# Shaping an antibody against Fis

The target is the DNA-binding protein Fis from Buchnera aphidicola subsp. Schizaphis graminum: MSEESMDTGFLVINTKDKQDKTVKKPLRILIKKSLENYFLHLDKSQCVSNLYQLVLSELEQPLLDIIMQHTRGNQTRAASIMGINRSTLRKKLKRYGMN

The starting antibody Fv, with heavy (HC) and light (LC) chains each numbered sequentially: VH: EVQLVESGGGLVQPGGSLRLSCAASGFEFFLFAMNWVRQAPGKGLEWVGEIGNELAGYTTHYAESVKGRFTISRDDSKNSLYLQMNSLKTEDTAVYYCARRWYFAFFGGGGRSGFDPWGQGTTVTVSS VL: DIVMTQTPLSLSVTPGQPASISCKSSQSLLNEYGGNGLNWVLQKPGQSPQRLIYEASKRASGVPDRFSGSGSGTDFTLKISRVEAEDVGVYYCMQSLRLATFGQGTKLEIK

Here is the predicted structure of the unmutated complex.
Amino acid sequence: MSEESMDTGFLVINTKDKQDKTVKKPLRILIKKSLENYFLHLDKSQCVSNLYQLVLSELEQPLLDIIMQHTRGNQTRAASIMGINRSTLRKKLKRYGMN
Amino acid sequence: EVQLVESGGGLVQPGGSLRLSCAASGFEFFLFAMNWVRQAPGKGLEWVGEIGNELAGYTTHYAESVKGRFTISRDDSKNSLYLQMNSLKTEDTAVYYCARRWYFAFFGGGGRSGFDPWGQGTTVTVSS
Amino acid sequence: DIVMTQTPLSLSVTPGQPASISCKSSQSLLNEYGGNGLNWVLQKPGQSPQRLIYEASKRASGVPDRFSGSGSGTDFTLKISRVEAEDVGVYYCMQSLRLATFGQGTKLEIK
């Protein structure tokens, strides 16, 4: 309903049935549907220049939140788990104001 | 450092108009949904409205008490959030805060967490 | 609209003693993925509000371990294991399942 559509992640898969398998649609499908809807409603006057970062942020923010919680703020362990160097992790945290 | 700074508050007569601004710094503003929250003198916090990011289509939502009178807009190139207030009433007297919505953890989390950070607030007084 | 009800509205606590604040929502705040859209916000005297707890039980960065949140669905609790002088202020619960709605606030004072 409108409440779920009001969320910044409101392009979630419909959950019309109670079957376990249907609530876990592949992430790539969710991203594709979100982008199709975005371009369908795109204002002709709007310059589209930030889409890569906008879409990437939908993945990076929850990933960073969960990893930092898991490591209780240990950036060295967090970076190791993510497979990136610590300086890269710090830059990502700063981008999202999570530092 | 992550900061939100409101401006544009002041004294205005009932029926008047006022435009508030919120300048953001220290984070990638364009990624986030942005909100206005107000607090009347001696009262609690009241959500005023939200504007989504580009991926959400810049959709706006308003509390019923301000719908039709207030308009939220944003300019991502200036890292700025705005609140246009028309047909002001004495009940609109409050400190107005801008606040960033944090909407990570869309799987298993709730889709959204609350607001962080908040600005320092700007005072609007609607009086004859 | 989702109505948020806090109890008590005022709380006076001796330093070092525990404190507990209840928040009840008129609708379940549990989303389809099992998360709760419940947040706790602290407004210290003369300051802007600040995030304390999100997703019912997760502490925001820099929040001491003496603060803990619990609950699910419609009933939530904020606990402070040992109240300190710096903890004075007004505590609000806030639902984030449908935009945002705040509780009335609970004023915490030191005896």
């Amino acid at each position: 309903m409108s409440e779920e559509s009001m969320d910044t992640g409101f392009l979630v898969i419909n959950t019309k049935d109670k079957q376990d398998k249907t609530v876990k649609k592949p992430l790539r499908i969710l991203i594709k549907k979100s982008l199709e809807n975005y371009f369908l409603h795109l204002d002709k006057s709007q310059c589209v220049s930030n889409l890569y970062q906008l879409v990437l942020s939908e993945l990076e923010q929850p990933l960073l939140d969960i990893i930092m919680q898991h490591t209780r703020g240990n950036q060295t362990r967090a970076a190791s788990i993510m497979g990136i160097n610590r300086s890269t992790l710090r830059k990502k945290l700063k981008r999202y104001g999570m530092n | 450092e992550v900061q939100l700074v409101e401006s544009g508050g002041g004294l205005v007569q009932p029926g008047g108009s006022l435009r508030l601004s919120c300048a953001a710094s220290g984070f990638e503003f364009f990624l986030f949904a942005m909100n206005w929250v107000r607090q009347a003198p001696g009262k609690g916090l009241e959500w005023v409205g939200e504007i989504g990011n580009e991926l959400a289509g810049y959709t706006t939502h308003y509390a019923e008490s301000v719908k039709g009178r207030f308009t939220i807009s944003r300019d991502d190139s200036k890292n700025s959030l705005y609140l246009q207030m028309n047909s002001l009433k004495t009940e609109d007297t409050a400190v107005y805060y801008c606040a960033r919505r944090w909407y990570f953890a869309f799987f298993g989390g709730g889709g959204r967490s609350g607001f962080d950070p908040w600005g320092q607030g700007t005072t609007v007084t609607v009086s004859s | 609209d989702i109505v948020m009800t806090q109890t008590p509205l005022s709380l006076s606590v001796t330093p070092g003693q525990p404190a507990s604040i209840s928040c009840k929502s008129s609708q379940s705040l549990l989303n389809e993925y099992g998360g709760n859209g419940l947040n706790w916000v602290l407004q210290k005297p003369g300051q802007s509000p600040q995030r304390l707890i999100y997703e019912a039980s997760k502490r925001a960065s820099g929040v001491p371990d003496r603060f803990s949140g619990s609950g699910s669905g419609t009933d939530f609790t904020l606990k402070i294991s040992r109240v300190e002088a710096e903890d004075v202020g007004v505590y609000y619960c806030m639902q984030s399942l449908r935009l945002a709605t705040f509780g009335q606030g609970t004023k915490l004072e030191i005896k």

All structures and binding effects here are predicted by computation rather than measured.

## The first and second heavy-chain loops, with the light chain

What happens with HC Phe30→Val + LC Arg98→Tyr? Predicted binding is essentially unchanged, and the starting design remains the incumbent, the one on which changes are made. HC Phe30 lies against Fis Asn50, Gln53 and Leu54, whereas the smaller valine only grazes Asn50 and Leu54. New hydrogen bonds from HC Glu54 to Fis Ser49 and Asn50 may compensate. Neither residue at LC 98 holds a steady contact.

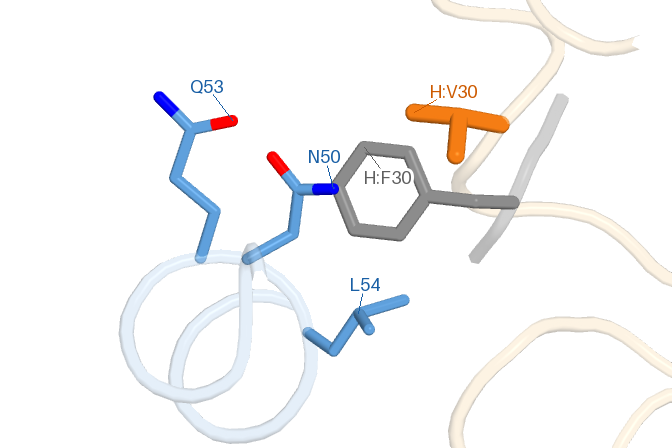
HC Phe30→Val beside Fis Asn50, Gln53 and Leu54, with the old side chain gray, the new one orange and target residues blue. The close-ups each come from a single predicted structure, whose polar contacts are dashed; the text goes by what most predictions agree on, which may be fewer bonds.

How does HC Asn53→Ile + LC Glu32→Lys fare? It is expected to hurt. In the incumbent, HC Asn53 brushes Fis Leu54 and LC Glu32 rests on Fis Thr15. With one polar group removed and a charge reversed, the antibody cannot be placed reliably, and either change could be responsible.

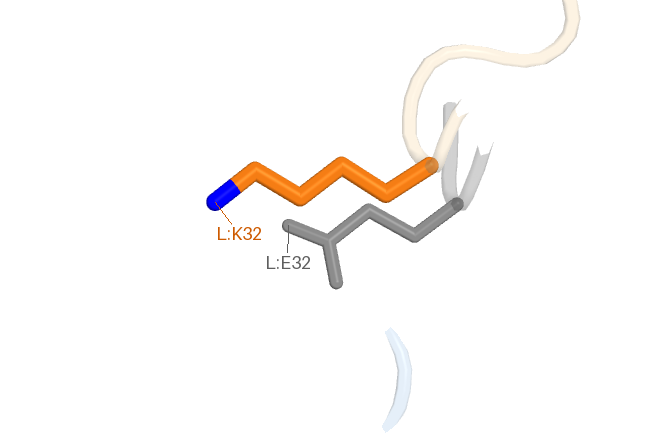
LC Glu32→Lys, with the old binder overlaid on the new pose and no Fis residue near enough to draw.

What about HC Phe32→Leu alone? Predicted binding is slightly reduced. The ring packs against Fis Gln61 and Tyr96, while leucine scarcely reaches Gln61, and HC Arg100 loses its hydrogen bond to the Fis Gly97 backbone. New contacts from the third heavy-chain loop apparently fall just short of making up the difference.

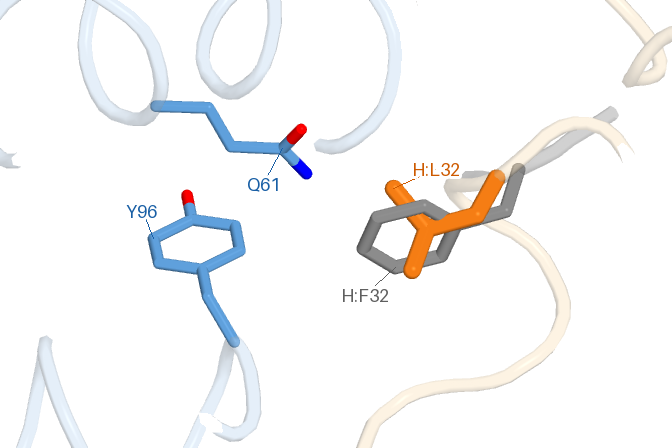
HC Phe32→Leu with Fis Gln61 and Tyr96.

Where does HC Ala33→His + HC Glu54→Trp + LC Glu32→Tyr + LC Tyr54→Ser lead? This design is expected to be a much weaker binder, and no dependable complex emerges. Serine removes the LC tyrosine that hydrogen-bonds to Fis Asp65 and Gln69. The other changes all add bulk, including a tryptophan where HC Glu54 meets Fis Leu54. Lost bonds and crowding are both plausible causes.

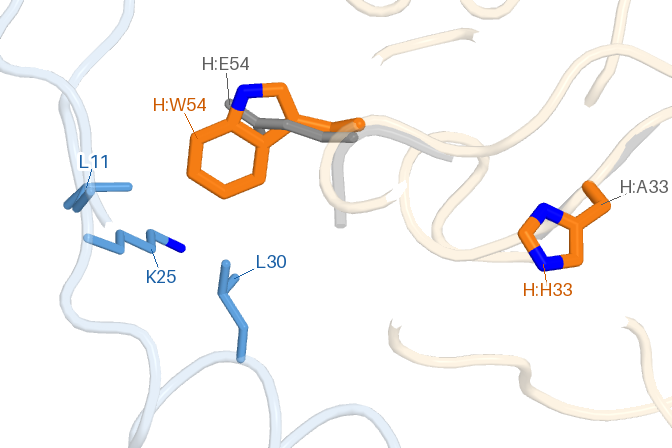
HC Glu54→Trp + HC Ala33→His with Fis Leu11, Lys25 and Leu30, the old binder overlaid on the new pose.

And HC Glu54→Gln by itself? Predicted binding is improved, and this design becomes the incumbent. Glutamine keeps the packing against Fis Leu54 and adds a hydrogen bond to the backbone of Fis Ser49, in a loop. It is about the size of glutamate, but is neutral and can donate hydrogen bonds as well as accept them. That may suit a spot where exposed backbone adjoins a hydrophobic side chain.

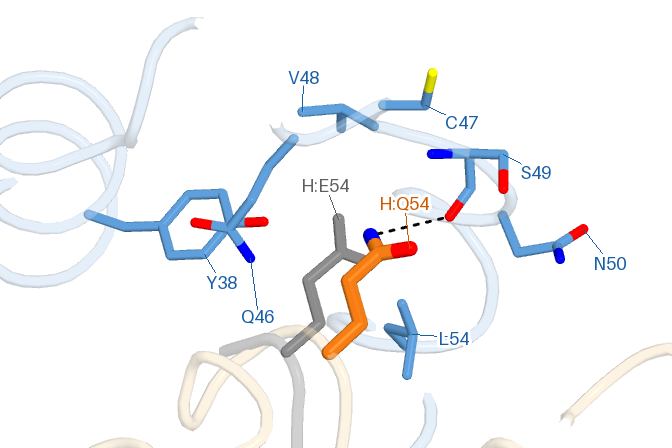
HC Glu54→Gln among Fis residues including Val48, Ser49 and Leu54.

## The third heavy-chain loop and its neighbors

With HC Gln54 in place, what does HC Phe27→Tyr + HC Phe106→Tyr + LC Tyr54→Thr + LC Lys58→Gln do? The combination is computed to be unfavorable. The LC tyrosine's hydrogen bonds to Fis Asp65 and Gln69 disappear, as does the lysine's contact with Gln69. HC Tyr106 holds Fis Glu58 but loses Ser34, and HC 27 gives up its faint contacts. The antibody also shifts, so no single loss can be blamed.

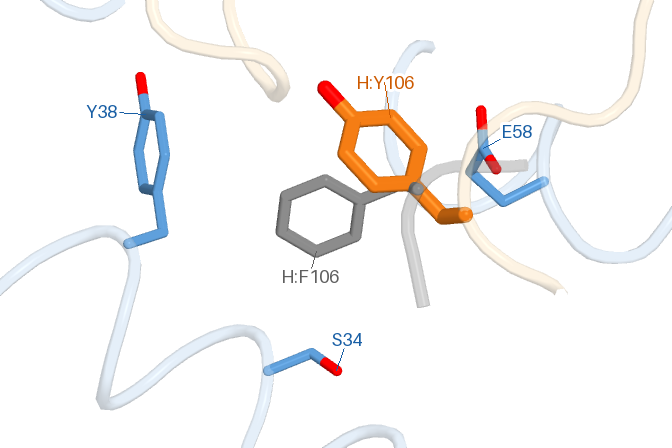
HC Phe106→Tyr with Fis Ser34, Tyr38 and Glu58.

Does the hydroxyl added by HC Phe32→Tyr matter? Predicted binding stays about the same, so the incumbent stands. Packing against Fis Gln61 and Tyr96 gives way to a hydrogen bond with the Fis Arg95 backbone. Together with some rearrangement nearby, this looks like an even trade.

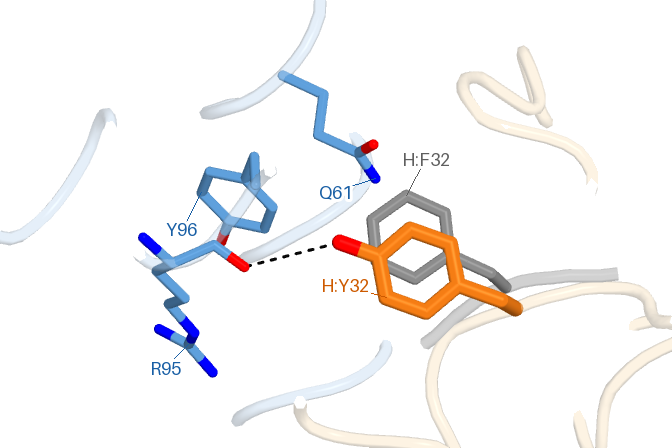
HC Phe32→Tyr with Fis Gln61, Arg95 and Tyr96.

What follows from HC Gln54→Glu + HC Phe106→Leu? Predicted binding is reduced. HC Leu106 keeps its hold on Fis Glu58 but loses Ser34. HC Glu54 still bonds to the Fis Ser49 backbone and even adds contacts, so the contacts explain little. The cost of partly burying a charge is one possibility, and the missing ring is another.

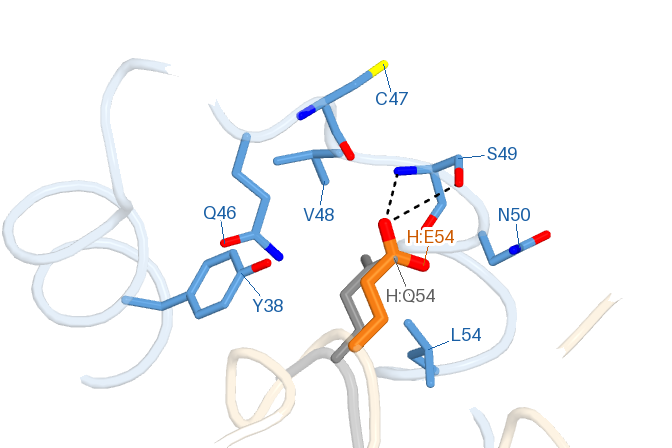
HC Gln54→Glu among Fis residues including Ser49, Asn50 and Leu54.

How about HC Leu55→Trp + HC Arg100→Trp + HC Trp102→Tyr + HC Phe106→Met? The set is computed to be roughly neutral and is not kept. HC Trp55 spreads over Fis Ser34, Leu35, Tyr38, Leu51 and Val55, HC Tyr102 hydrogen-bonds to Fis Asp65, and HC Met106 stays on Fis Glu58. However, the bonds from HC Arg100 to the Fis Tyr96 and Gly97 backbone are gone, so gains and losses may cancel.

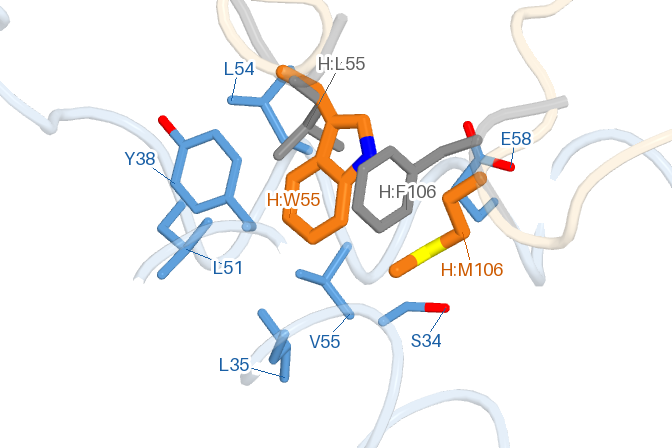
HC Leu55→Trp + HC Phe106→Met among Fis residues including Ser34, Tyr38, Val55 and Glu58.

## Side chains facing the Fis helices

What is the effect of HC Leu31→Trp? Predicted binding is sharply reduced. Leucine sits among Fis Leu54, Ser57, Arg95 and Tyr96, bridging two helices, whereas the tryptophan design finds no convincing placement. Its double ring is probably too large for that niche.

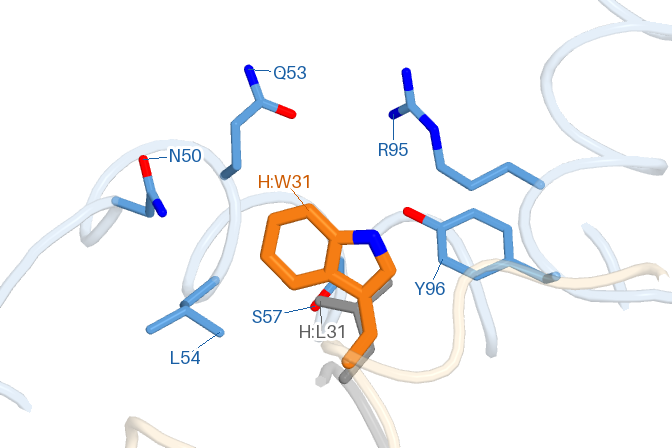
HC Leu31→Trp among Fis residues including Leu54, Ser57, Arg95 and Tyr96.

What would you expect from HC Phe27→Asp + HC Phe107→Ser? Predicted binding hardly moves, and the incumbent stays. HC Phe27 only skims Fis Lys94 through Gly97, but HC Phe107 lies against Fis Ile31, Ser34, Val55 and Glu58. Neither replacement makes a lasting contact. The antibody repositions and gains a salt bridge from HC Glu28 to Fis Arg95, which may help offset the lost packing.

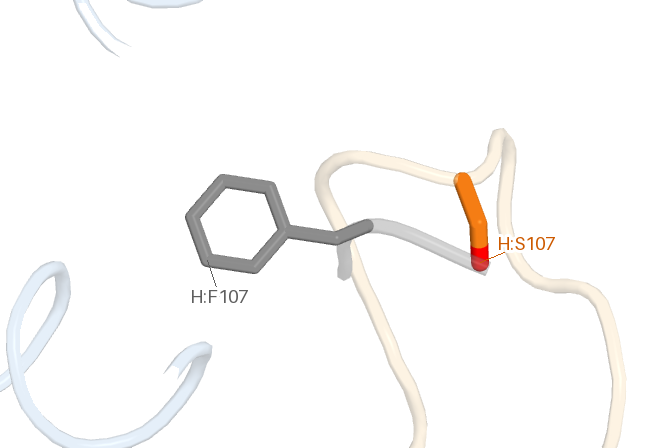
HC Phe107→Ser, with the old binder overlaid on the new pose and no Fis residue near enough to draw.

And from HC Phe32→Met + HC Tyr103→Ala? The pair is expected neither to help nor to hurt, and is set aside. Both rings lean on Fis Gln61, while their replacements make only glancing contact with the target. The antibody shifts again, bringing HC Asn53 against Fis Leu54 and HC Leu55 against Fis Glu58, perhaps in compensation.

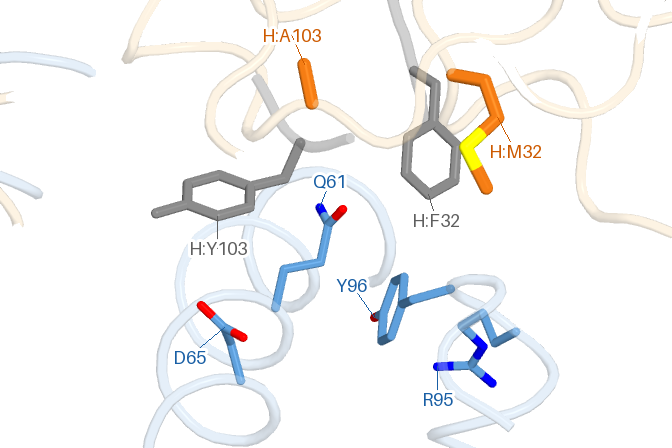
HC Phe32→Met + HC Tyr103→Ala with Fis Gln61, Asp65, Arg95 and Tyr96.

How does HC Leu31→Phe + LC Tyr33→Ile compare? It is expected to help slightly, and both changes pass into the new incumbent. HC Phe31 keeps leucine's partners and adds Fis Gln53, suggesting that a single ring fits the niche. LC Ile33 meets Fis Ile13 as tyrosine does, and HC Glu28 gains the salt bridge to Fis Arg95. The credit cannot be divided between the changes.

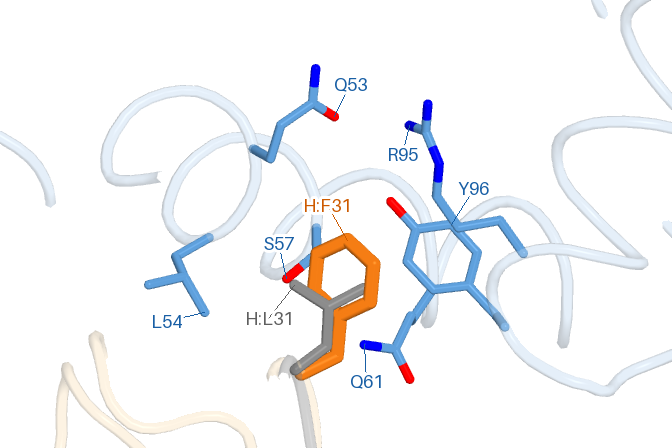
HC Leu31→Phe among Fis residues including Gln53, Leu54, Arg95 and Tyr96.

## The heavy-chain rim, from Fis Arg95 to Tyr38

On this background, what does HC Glu28→Ala + HC Arg100→Ser bring? The design is expected to be a weaker binder. HC Ala28 keeps the backbone hydrogen bond and packing with Fis Arg95 but cannot form the salt bridge. HC Ser100 fails to reach the Fis Tyr96 and Gly97 backbone, and HC Phe32 and Trp102 lose packing too. The grip on the target's C-terminal end seems to loosen as a whole.

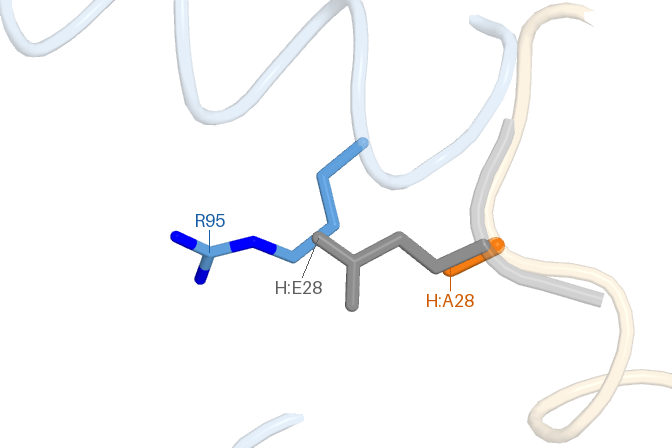
HC Glu28→Ala beside Fis Arg95.

What of HC Glu28→Tyr + HC Gln54→Trp + HC Arg100→Ser + HC Phe107→Ile? This is computed to be strongly unfavorable, with no trustworthy placement on Fis. The replaced residues engage, respectively, Fis Arg95, Ser49 and Leu54, Tyr96 and Gly97, and Ile31. Disturbing polar anchors on both sides of the site may be more than the interface can absorb.

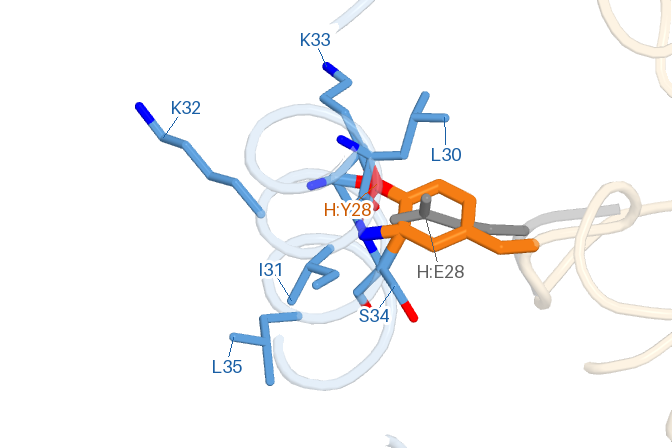
HC Glu28→Tyr with Fis Leu30 through Leu35, the old binder overlaid on the new pose.

What comes of HC Phe31→Leu + HC Gly57→Phe + HC Trp102→Leu + LC Ser96→Thr? Predicted binding is improved, and this design takes over as incumbent. Where HC Gly57 merely grazes Fis Gln46, phenylalanine settles against Fis Tyr38, His41 and Leu42. The antibody shifts: HC Leu31 retains only Fis Leu54 and Arg95, HC Leu102 leaves Fis Met98, and LC 96 still has no steady contact. Covering a largely hydrophobic patch with the new ring is a likely explanation, though no design tests it alone.

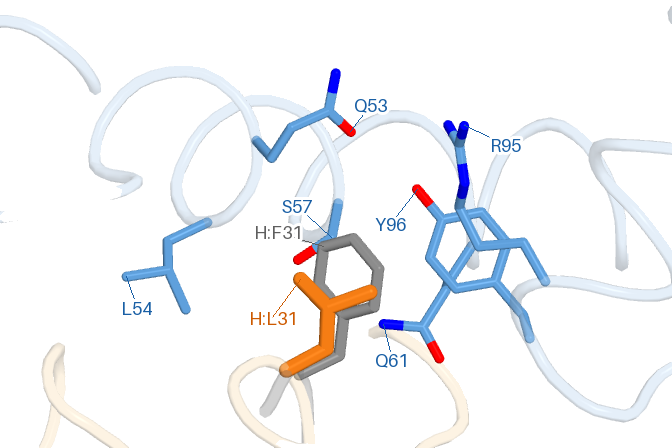
HC Phe31→Leu among Fis residues including Gln53, Leu54 and Arg95.

## The whole interface

That design is the best overall, with predicted binding greatly improved over the start and a confidently modelled interface. It carries HC Glu54→Gln + HC Gly57→Phe + HC Trp102→Leu + LC Tyr33→Ile + LC Ser96→Thr.

Its sequence is: VH: EVQLVESGGGLVQPGGSLRLSCAASGFEFFLFAMNWVRQAPGKGLEWVGEIGNQLAFYTTHYAESVKGRFTISRDDSKNSLYLQMNSLKTEDTAVYYCARRLYFAFFGGGGRSGFDPWGQGTTVTVSS VL: DIVMTQTPLSLSVTPGQPASISCKSSQSLLNEIGGNGLNWVLQKPGQSPQRLIYEASKRASGVPDRFSGSGSGTDFTLKISRVEAEDVGVYYCMQTLRLATFGQGTKLEIK

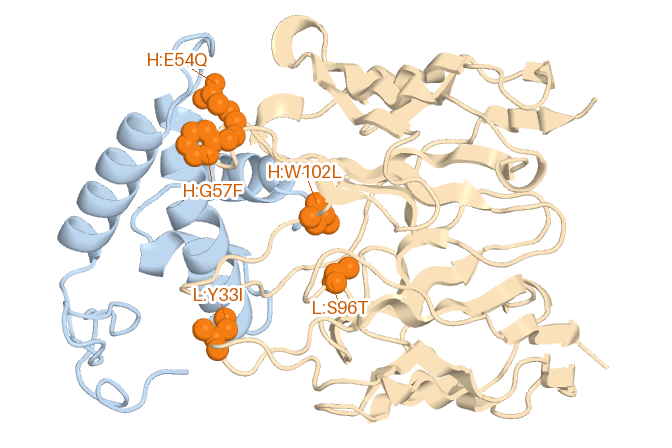
The final complex, with Fis pale blue, the antibody pale orange and side chains that differ from the start as orange spheres.

So what does Fis want from a binder? The predictions favor hydrophobic cover over Fis Leu54 from HC Phe30, Leu31 and Leu55, extended to Fis Tyr38, His41 and Leu42 by a ring at HC 57. Beside the Fis Ser49 backbone they favor neutral glutamine over glutamate at HC 54, the only gain traced to a single change. Around this core, HC Tyr103 rests on Fis Gln61 and opposite charges pair up: HC Glu28 with Fis Arg95, and LC Lys58 with Fis Asp65, although the like-charged LC Glu55 remains nearby.

The predictions accept leucine or phenylalanine at HC 31 but argue against tryptophan there. They also disfavor designs with tryptophan at HC 54, serine at HC 100 or a small residue replacing LC Tyr54, though these appear only alongside other changes.